# Fitting a minibinder to a greasy, charged patch on BshB1

How do you cover a protein surface that is oily in one place and charged right beside it? On the bacterial bacillithiol biosynthesis deacetylase BshB1, the site in question mixes aromatic rings and leucines with arginines, lysines and a glutamate, spread over helices and loops. A binder has to bury the nonpolar parts while leaving each charge access to water or a suitable partner.

The target sequence is: MELDVLSIAAHRDDTELTCGGTVIKMVQSGYRVGVLDLTAGESGTRGSAELREREANRASHVMGIVHRENMYMPDAGIEHLREYKLNIAQKIRDRRPRTVILPYWKGRHPDHYTTGQIGYEACFFAGLAKLPLKGKPFRPHKIIYSSLYVPSLRPSFVVDITEQFEKKLKAILAYSSQFSAREDMQNLFPSRKDLRERVASLSRHFGLMIGVRYGEPFVMREVAAVNDIVAMPVRSI

The starting design, an 83-residue minibinder, is: SSDDDEEYLRKLMRKLGLDDDDYEKLMRFLDDGDDSDDAERFLKSFLDKAKGKDEIVAELIAKLFNLYPNSSFVRAFLDIFDR

Modelled complex:
Amino acid sequence: MELDVLSIAAHRDDTELTCGGTVIKMVQSGYRVGVLDLTAGESGTRGSAELREREANRASHVMGIVHRENMYMPDAGIEHLREYKLNIAQKIRDRRPRTVILPYWKGRHPDHYTTGQIGYEACFFAGLAKLPLKGKPFRPHKIIYSSLYVPSLRPSFVVDITEQFEKKLKAILAYSSQFSAREDMQNLFPSRKDLRERVASLSRHFGLMIGVRYGEPFVMREVAAVNDIVAMPVRSI
Amino acid sequence: SSDDDEEYLRKLMRKLGLDDDDYEKLMRFLDDGDDSDDAERFLKSFLDKAKGKDEIVAELIAKLFNLYPNSSFVRAFLDIFDR
């Protein structure tokens, strides 16, 4: 199945948290969206592998994505990373997404910025005829980077997700094994209320940048061409 | 940082059997714009030295695209490499 958008993420709930509103919005616009999770990589303090898979499937149904896959990668050294780059490139070549969403290449979590780095290289590799990959070469046209967790981020653009925000939360909350209703576990796991408040606060922060209630920020390496400076969706004052 | 990027590029080039002189030549083509004949000769010599190491060359070109996304030299590098 060919996709219009592929989100590549380190962990199963990362896409929902960082760009779930945008994913829902693209699905509502008639685009085929999929997710590739690199690790099964929960801390493993709660739930089973089967439970986490069911949670991801439920989140996928809520978002309306047409494809989800996990590569079951461990954290590995640079030698293992090359093999994983080729494996990811094969998935990109198979699905032929014109737009790829990656985790932003800066941040506190090594899995996130490493996934952004190897995901970029995998996109490039998928277009190379010389590499030992099956099928016709394919290089994504657009690579954009999601990053909700960095409030100081200066985004290239922000997507208005005001109408998608509640559905985004529903998708995030499908991962019920990651939340505690028990008070003795509050310091180890965020409550549903705490998670909602954090996601809302960050989304409101970026939404204010474009004059909407909730936004999701993105970075891209390229400068966008503009042909009509009157019609640009920007308001300076 | 640019220091981290330089060290990474030098590391990839050493894996290809290329030295600091080769690195400095590469950087000059990236910085100065070039005569297309000189660039093509350099790239063919470069790729001959790197024969059999296509995956490492691909990593190098990917990094160069990341750092210099609008470079005609990097585009030429890709075109000669991937045929």
């Amino acid at each position: 199945m060919e996709l219009d958008v592929l989100s590549i993420a380190a962990h199963r709930d990362d896409t929902e948290l960082t760009c779930g509103g945008t994913v829902i919005k693209m699905v509502q616009s008639g685009y085929r969206v999929g997710v590739l999770d690199l690790t099964a990589g929960e801390s493993g303090t709660r739930g089973s592998a089967e439970l986490r898979e069911r949670e991801a499937n439920r989140a996928s149904h809520v978002m309306g994505i047409v494809h989800r896959e996990n590569m079951y990668m461990p954290d590995a050294g640079i030698e293992h990373l090359r093999e994983y780059k080729l494996n990811i490139a094969q998935k990109i070549r198979d699905r032929r997404p014109r737009t790829v969403i990656l985790p932003y290449w800066k941040g506190r979590h090594p899995d996130h910025y490493t996934t952004g780095q190897i995901g970029y290289e995998a996109c490039f590799f998928a277009g190379l005829a010389k590499l030992p990959l099956k099928g016709k070469p394919f290089r994504p046209h657009k690579i954009i980077y999601s990053s909700l967790y960095v409030p100081s981020l200066r985004p290239s653009f922000v997507v208005d997700i005001t109408e998608q925000f509640e559905k985004k939360l529903k998708a995030i909350l499908a991962y019920s094994s990651q939340f505690s209703a028990r008070e003795d576990m509050q310091n180890l796991f965020p409550s549903r209320k705490d998670l909602r408040e954090r996601v809302a606060s960050l989304s409101r922060h970026f939404g204010l940048m474009i004059g909407v209630r909730y936004g999701e920020p993105f970075v891209m390496r390229e400068v966008a061409a503009v042909n009509d400076i009157v019609a640009m969706p920007v308001r300076s004052i | 940082s640019s220091d981290d990027d330089e060290e990474y590029l030098r590391k990839l080039m050493r894996k290809l059997g290329l030295d600091d002189d080769d690195y400095e030549k590469l950087m000059r083509f990236l910085d100065d714009g070039d005569d297309s004949d000189d660039a093509e000769r350099f790239l063919k010599s470069f790729l001959d030295k790197a024969k059999g190491k296509d995956e490492i060359v691909a990593e190098l070109i990917a990094k160069l695209f990341n750092l210099y996304p609008n470079s005609s030299f990097v585009r030429a590098f890709l075109d000669i490499f991937d045929r």

All structures and binding effects here are model predictions, and none is an experimental finding.

The binder approaches mainly with its fourth and fifth helices. Helix 4 lies against the target's helical residues Arg82, Tyr120, Phe124 and Phe125, while helix 5 reaches the target's loop from Leu128 to Lys130. Each trial makes one mutation in the template, meaning the best design so far.

## Asp82 to Tyr

Is the binder stronger with Asp82 changed to Tyr? No, it is predicted to be far weaker.

The binder's Asp82, on helix 5, rests against the target's Leu128 and Ala129 and hydrogen-bonds to the backbone of Ala129 and Lys130. A short carboxylate is well suited to accepting hydrogen bonds from a loop's amide groups, and a bulky phenol is probably a poor substitute. The variant has no reliable modelled pose, so its contacts are unknown. The starting design remains the template.

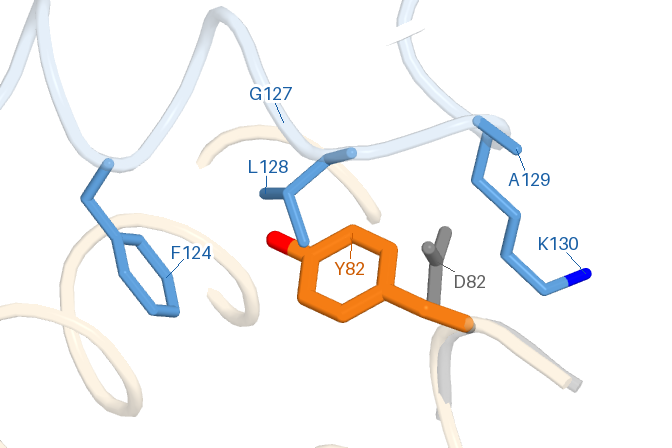
Asp82 to Tyr, laid onto the earlier design's pose near the target's Leu128, Ala129 and Lys130, with the old side chain gray, the new one orange and target residues blue. Only one of the repeated predictions is pictured each time, with dashes for its possible hydrogen bonds; the text counts only contacts that most of the models share.

## Ala58 to Ser

Is it true that changing Ala58 to Ser leaves binding about the same? It is false, as the variant is predicted to bind far worse.

The binder's Ala58, on helix 4, tucks its methyl group against the target's Phe125 and Leu131. Serine adds only a hydroxyl, but burying that group among nonpolar neighbors would cost it its water. This remains an inference, since the variant cannot be placed on the target with confidence. Ala58 stays.

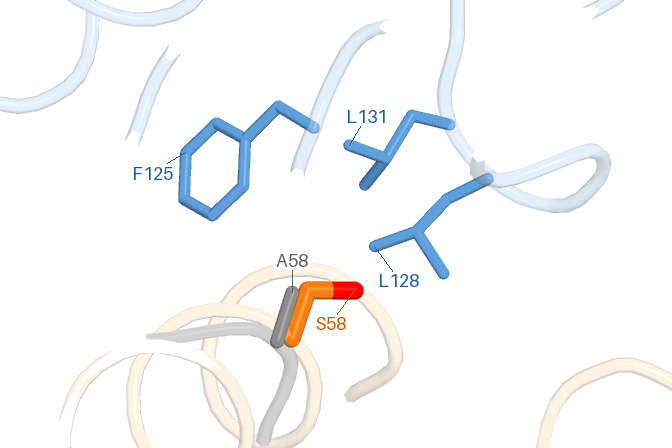
Ala58 to Ser, beside the target's Phe125, Leu128 and Leu131.

## Ala58 to Leu

Does changing Ala58 to Leu favor binding or disfavor it? The prediction disfavors it heavily.

Leucine has the right chemistry for the target's Phe125 and Leu131, yet again no trustworthy pose emerges. Together with the serine result, this suggests a snug, nonpolar space with room for a methyl group and little else. The template keeps its alanine.

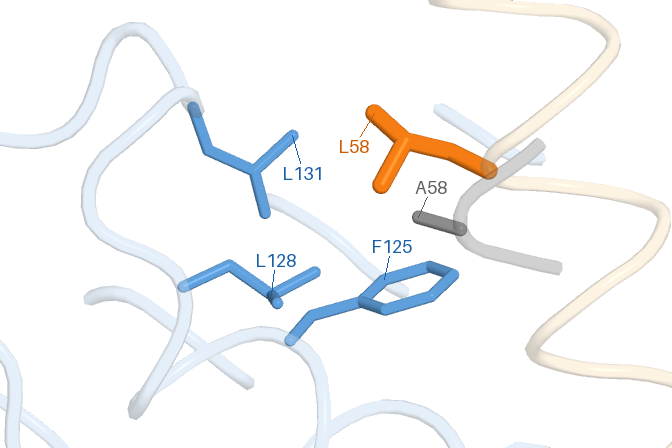
Ala58 to Leu, with the target's Phe125, Leu128 and Leu131.

## Asp82 to Val

Does the binder become less sticky with Asp82 changed to Val? Yes, it is computed to be less sticky, though the drop is smaller than with tyrosine.

Valine is close to aspartate in size, but its side chain cannot hydrogen-bond to the backbone of the target's Ala129 and Lys130. Its pose is also too uncertain to read. Since a small and a large replacement both lose ground, the carboxylate itself probably matters, and Asp82 is retained.

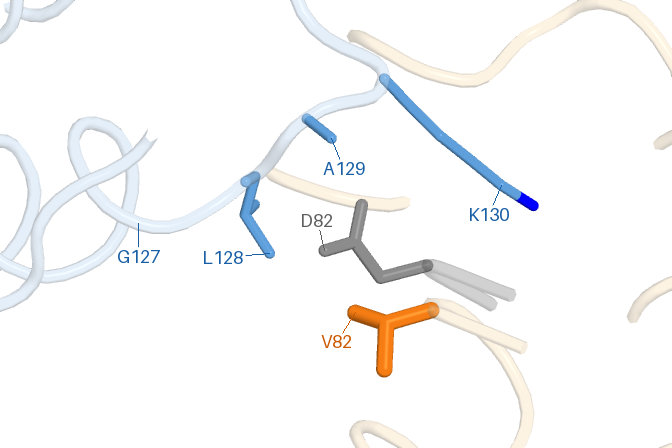
Asp82 to Val, next to the target's Gly127, Leu128, Ala129 and Lys130.

## Asn66 to Gln

Would one expect changing Asn66 to Gln to weaken binding? No, better binding is expected.

On helix 4, the binder's Asn66 touches the target's Tyr120 and hydrogen-bonds to Arg221. Glutamine gives up that bond and lies against both residues. Elsewhere, the binder's Tyr8 gains a hydrogen bond to the target's Glu121, and the backbone of binder Ala62 gains one to Tyr120. The extra methylene may let the helix settle more comfortably, so the benefit could be spread across the interface. Gln66 joins the template.

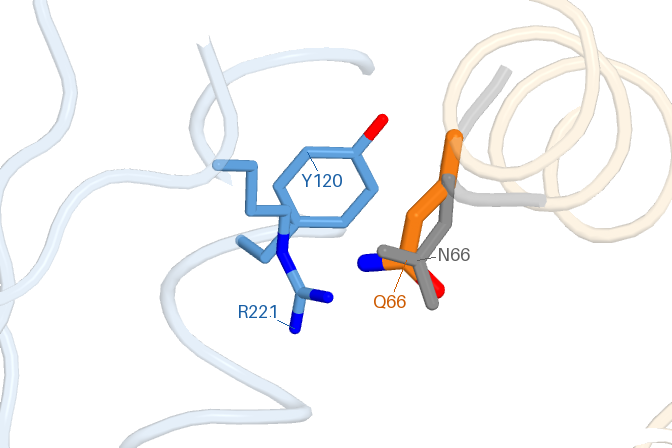
Asn66 to Gln, near the target's Tyr120 and Arg221.

## Glu55 to Val

Does changing Glu55 to Val make a stronger binder? Yes, the prediction is for stronger binding.

In the template, the binder's Glu55 on helix 4 touches the target's Leu86, a nonpolar partner that offers nothing to its charge. Valine keeps that contact and adds Arg82 and Phe125, while the binder's Ile56 and Glu59 also come to rest against the target's Arg82. A hydrocarbon side chain plausibly suits this corner, because even arginine has a greasy stem. Val55 is carried forward with Gln66.

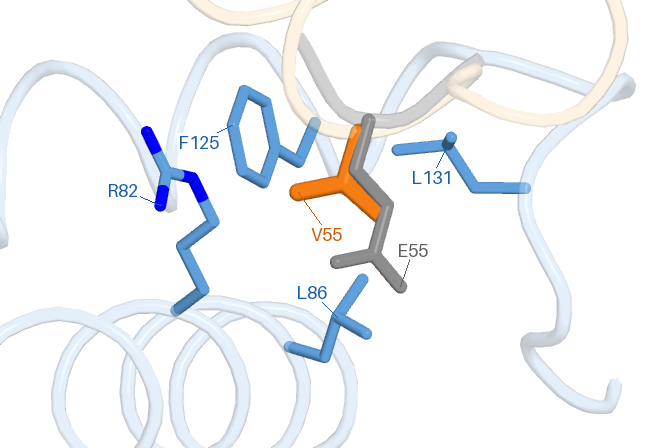
Glu55 to Val, among the target's Arg82, Leu86, Phe125 and Leu131.

## Glu59 to Ile

True or false: the Glu59 to Ile variant binds about as well as the template? False, it is modelled as binding worse.

The binder's Glu59, on helix 4, leans on the target's Arg82 and Phe125 and forms salt bridges with Arg82 and Lys85, although it also sits near the like-charged Glu121. Isoleucine escapes that repulsion but keeps only the Phe125 contact. Binder Gln66 gains a hydrogen bond to the target's Gln117, which apparently cannot make up for the missing salt bridges. Glu59 stays.

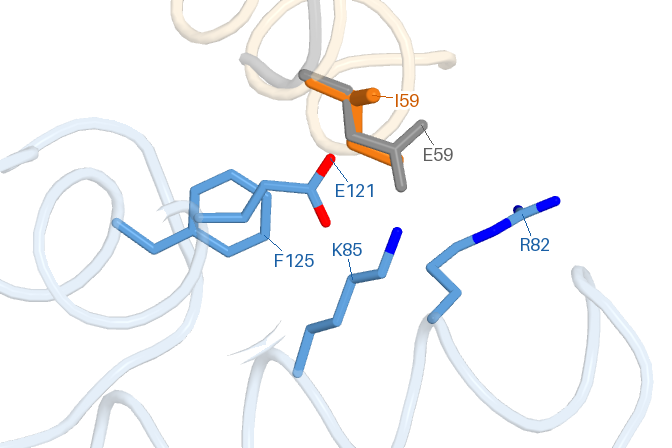
Glu59 to Ile, facing the target's Arg82, Lys85, Glu121 and Phe125.

## Val55 to Tyr

Does changing Val55 to Tyr help binding or hurt it? Neither, it seems from the prediction.

Tyrosine meets the same target residues as valine: Arg82, Leu86 and Phe125. Nearby contacts shuffle, with binder Phe81 reaching the target's Leu128 while binder Asp54 leaves Lys130 and Ile56 leaves Arg82. Position 55 appears to accept a ring as readily as a small branched group, provided it offers nonpolar surface. Without a clear gain, the template keeps Val55.

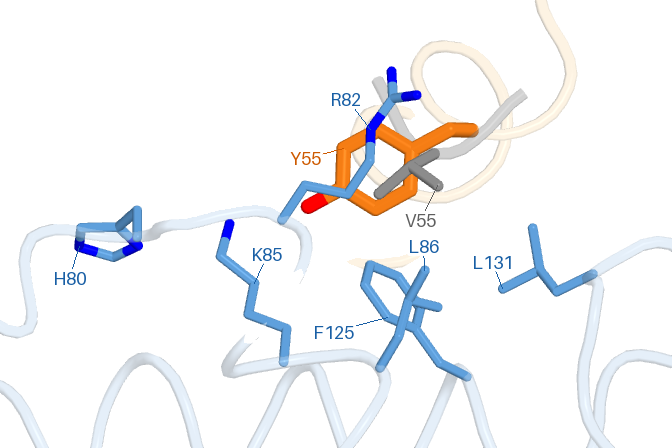
Val55 to Tyr, with the target's Arg82, Leu86 and Phe125 among the residues drawn.

## Leu78 to Phe

Is the binder less sticky once Leu78 becomes Phe? Yes, in the model it is.

The binder's Leu78, on helix 5, sits against the target's Phe124. Phenylalanine keeps that contact and extends to Leu128 and Arg139, and binder Phe81 also reaches Leu128. However, the backbone hydrogen bond from binder Ala62 to the target's Tyr120 disappears. The larger ring may nudge the helices out of their preferred seating, though the contacts alone do not settle the matter. Leu78 is kept.

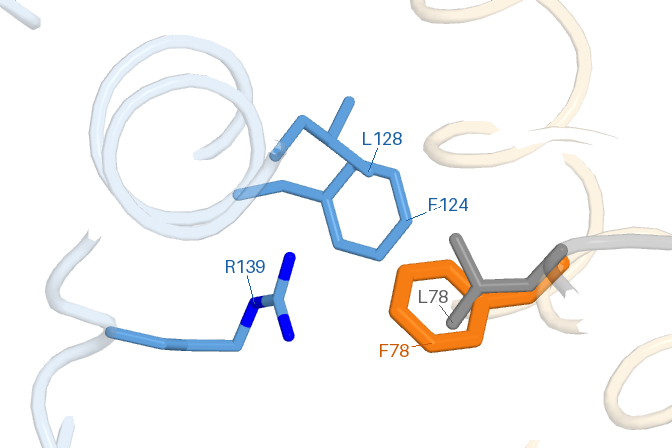
Leu78 to Phe, beside the target's Phe124, Leu128 and Arg139.

## Glu59 to Arg

Should we anticipate poorer binding when Glu59 becomes Arg? Yes, weaker binding is predicted.

Arginine still touches the target's Phe125, but the salt bridges are gone and a positive charge now sits near Lys85. The binder's Val55 also loses Leu86 and Phe125, and Ile56 loses the target's Arg82. Reversing the charge seems to loosen this whole stretch of helix 4, so the template is unchanged.

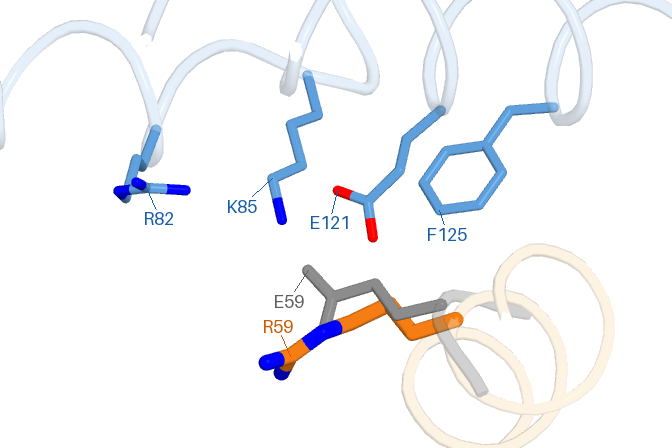
Glu59 to Arg, near the target's Arg82, Lys85, Glu121 and Phe125.

## Lys15 to Glu

Is the Lys15 to Glu variant a stronger binder? Yes, it is computed to be stronger.

The binder's Lys15, on helix 1, holds a positive charge close to the target's Arg82. Glutamate turns that repulsion into a salt bridge, the likeliest source of the gain. The backbone of binder Gln66 also picks up a hydrogen bond to the target's Tyr120, although binder Lys11 now lies near Arg82, like charge to like. Glu15 enters the template alongside Val55 and Gln66.

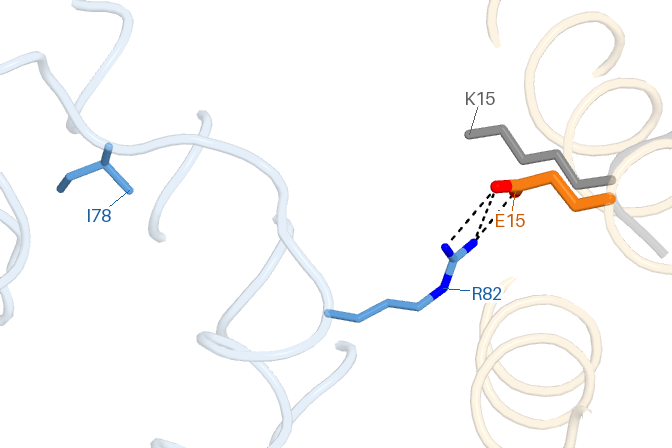
Lys15 to Glu, with the target's Ile78 and Arg82.

## Glu15 to Asp

Is it fair to claim that changing Glu15 to Asp leaves binding about equal? It is, as the two are predicted to bind similarly.

Aspartate is a methylene shorter but still forms the salt bridge with the target's Arg82, and no other contacts change. Charge appears to matter more than reach here, perhaps because arginine is long and flexible enough to meet either acid. The template stays with Glu15.

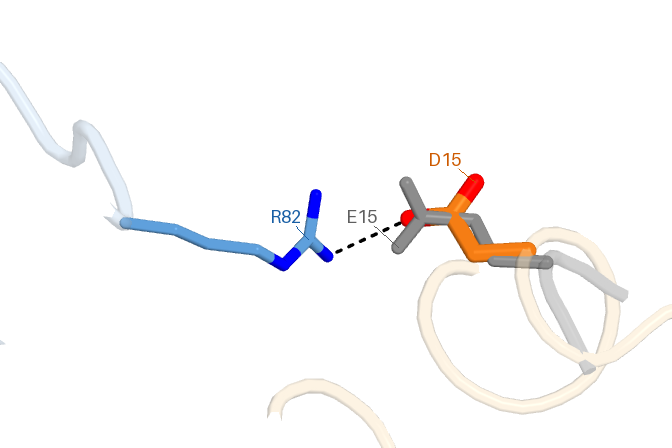
Glu15 to Asp, opposite the target's Arg82.

## Glu59 to Arg alongside Glu15

With Glu15 now in the binder, does changing Glu59 to Arg favor binding or disfavor it? It is predicted to disfavor it, by a large margin.

As before, arginine keeps the target's Phe125, forfeits glutamate's salt bridges and puts a like charge near Lys85. This time the bridge between binder Glu15 and the target's Arg82 breaks too, and binder Val55 slips off Leu86. That added loss may explain the steeper fall, and it suggests that the acids at 15 and 59 work together around the same arginine. Glu59 remains.

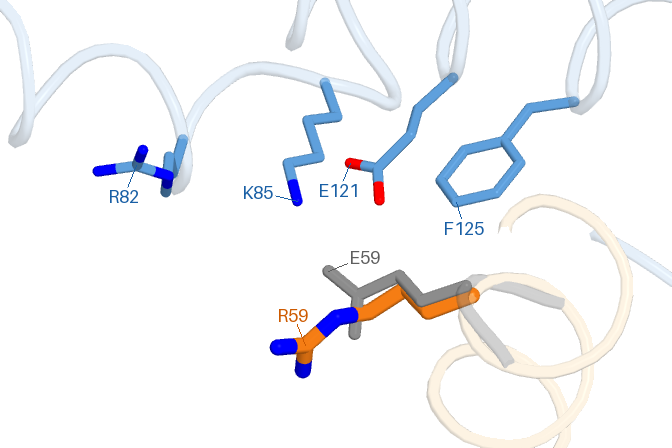
Glu59 to Arg, shown with the target's Arg82, Lys85, Glu121 and Phe125.

## Phe81 to Leu

Does changing Phe81 to Leu make the binder less sticky? Yes, its predicted grip weakens.

In the template, the binder's Phe81 on helix 5 lies against the target's Lys130, and leucine only grazes it. Binder Asp54 loses Lys130 as well, while binder Asp82 loses its contact with Leu128 and its hydrogen bond to the Ala129 backbone. The broad ring probably supports the lysine's hydrocarbon stem and helps keep the loop seated. Phe81 stays.

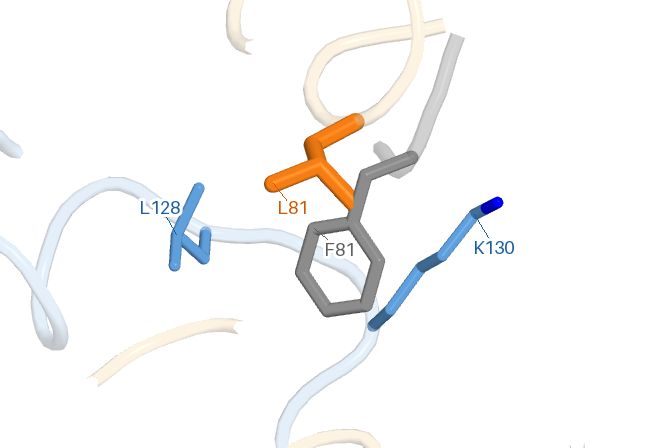
Phe81 to Leu, next to the target's Leu128 and Lys130.

## Phe81 to Glu

Would one expect the Phe81 to Glu variant to bind less well than the template? Yes, weaker binding is expected.

Glutamate forms a salt bridge with the target's Lys130, and binder Asp82 gains one with Arg139. But as with leucine, Asp54 comes away from Lys130 and Asp82 from Leu128, and here binder Ala62 also loses its backbone hydrogen bond to Tyr120. Charge pairs must compete with water, and these seem to be worth less than the packing the ring provides. The template keeps Phe81.

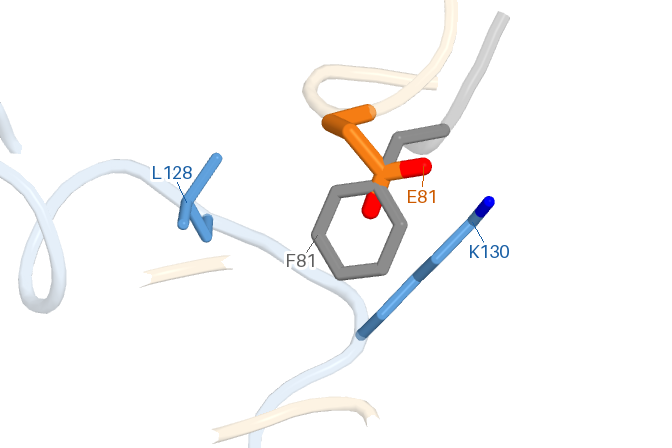
Phe81 to Glu, beside the target's Leu128 and Lys130.

## Glu59 to Leu

Does changing Glu59 to Leu give a stronger binder? No, it is predicted to be weaker.

Leucine fits against the target's Arg82, Glu121 and Phe125 but cannot form salt bridges. Binder Ile56 loses its contact with Arg82, and binder Gln66 its backbone hydrogen bond to Tyr120. Isoleucine, arginine and leucine all keep Phe125 and all fare worse, which points to the negative charge as the valuable feature at this position. Glu59 is retained.

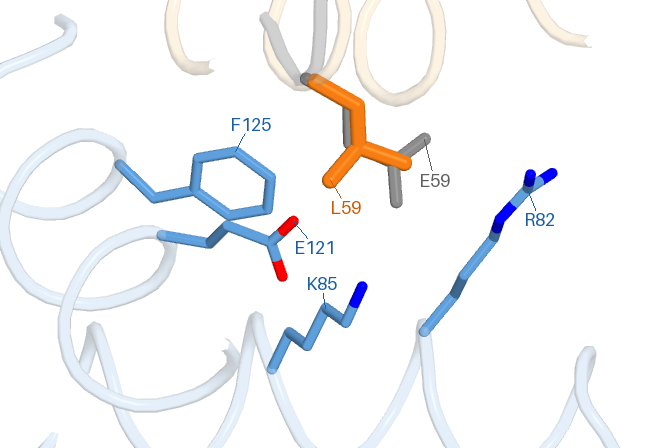
Glu59 to Leu, among the target's Arg82, Lys85, Glu121 and Phe125.

## What BshB1 wants from a binder

The best design combines Lys15 to Glu, Glu55 to Val and Asn66 to Gln. It is predicted to bind far better than the starting design, and its interface is modelled with confidence.

Its sequence is: SSDDDEEYLRKLMRELGLDDDDYEKLMRFLDDGDDSDDAERFLKSFLDKAKGKDVIVAELIAKLFQLYPNSSFVRAFLDIFDR

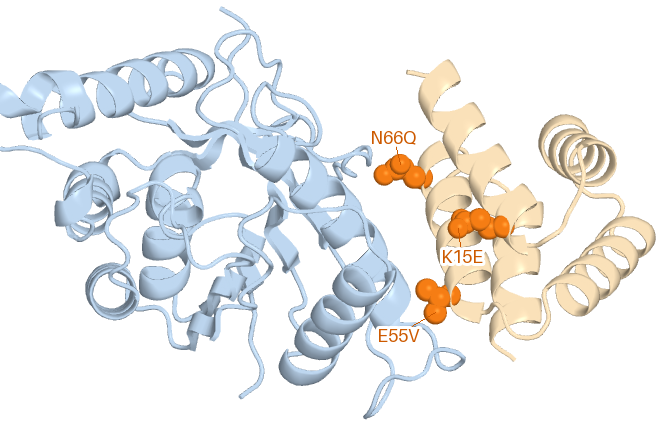
The whole final complex, with the target pale blue, the binder pale orange and the side chains that differ from the start as orange spheres.

The predictions favor acids facing the target's Arg82 and Lys85: glutamate at binder position 59, and either glutamate or aspartate at 15. They disfavor a positive charge at either position, and nonpolar replacements at 59.

Around the target's Phe125, they favor nonpolar side chains sized to the space. Binder position 55 takes valine or tyrosine, while 58 prefers alanine to anything tried that is larger or more polar. The target's Phe124 is covered by the binder's Ile61, Ala62, Phe65 and Leu78. Only Leu78 is varied here, and it does better than phenylalanine. At binder position 66, glutamine is preferred to asparagine against Tyr120 and Arg221.

Along the target's Leu128 to Lys130 loop, the predictions favor aspartate at binder position 82 to hydrogen-bond to the backbone, and phenylalanine at 81 to lie against the lysine. They argue against trading either away, even for a side chain that brings a new salt bridge.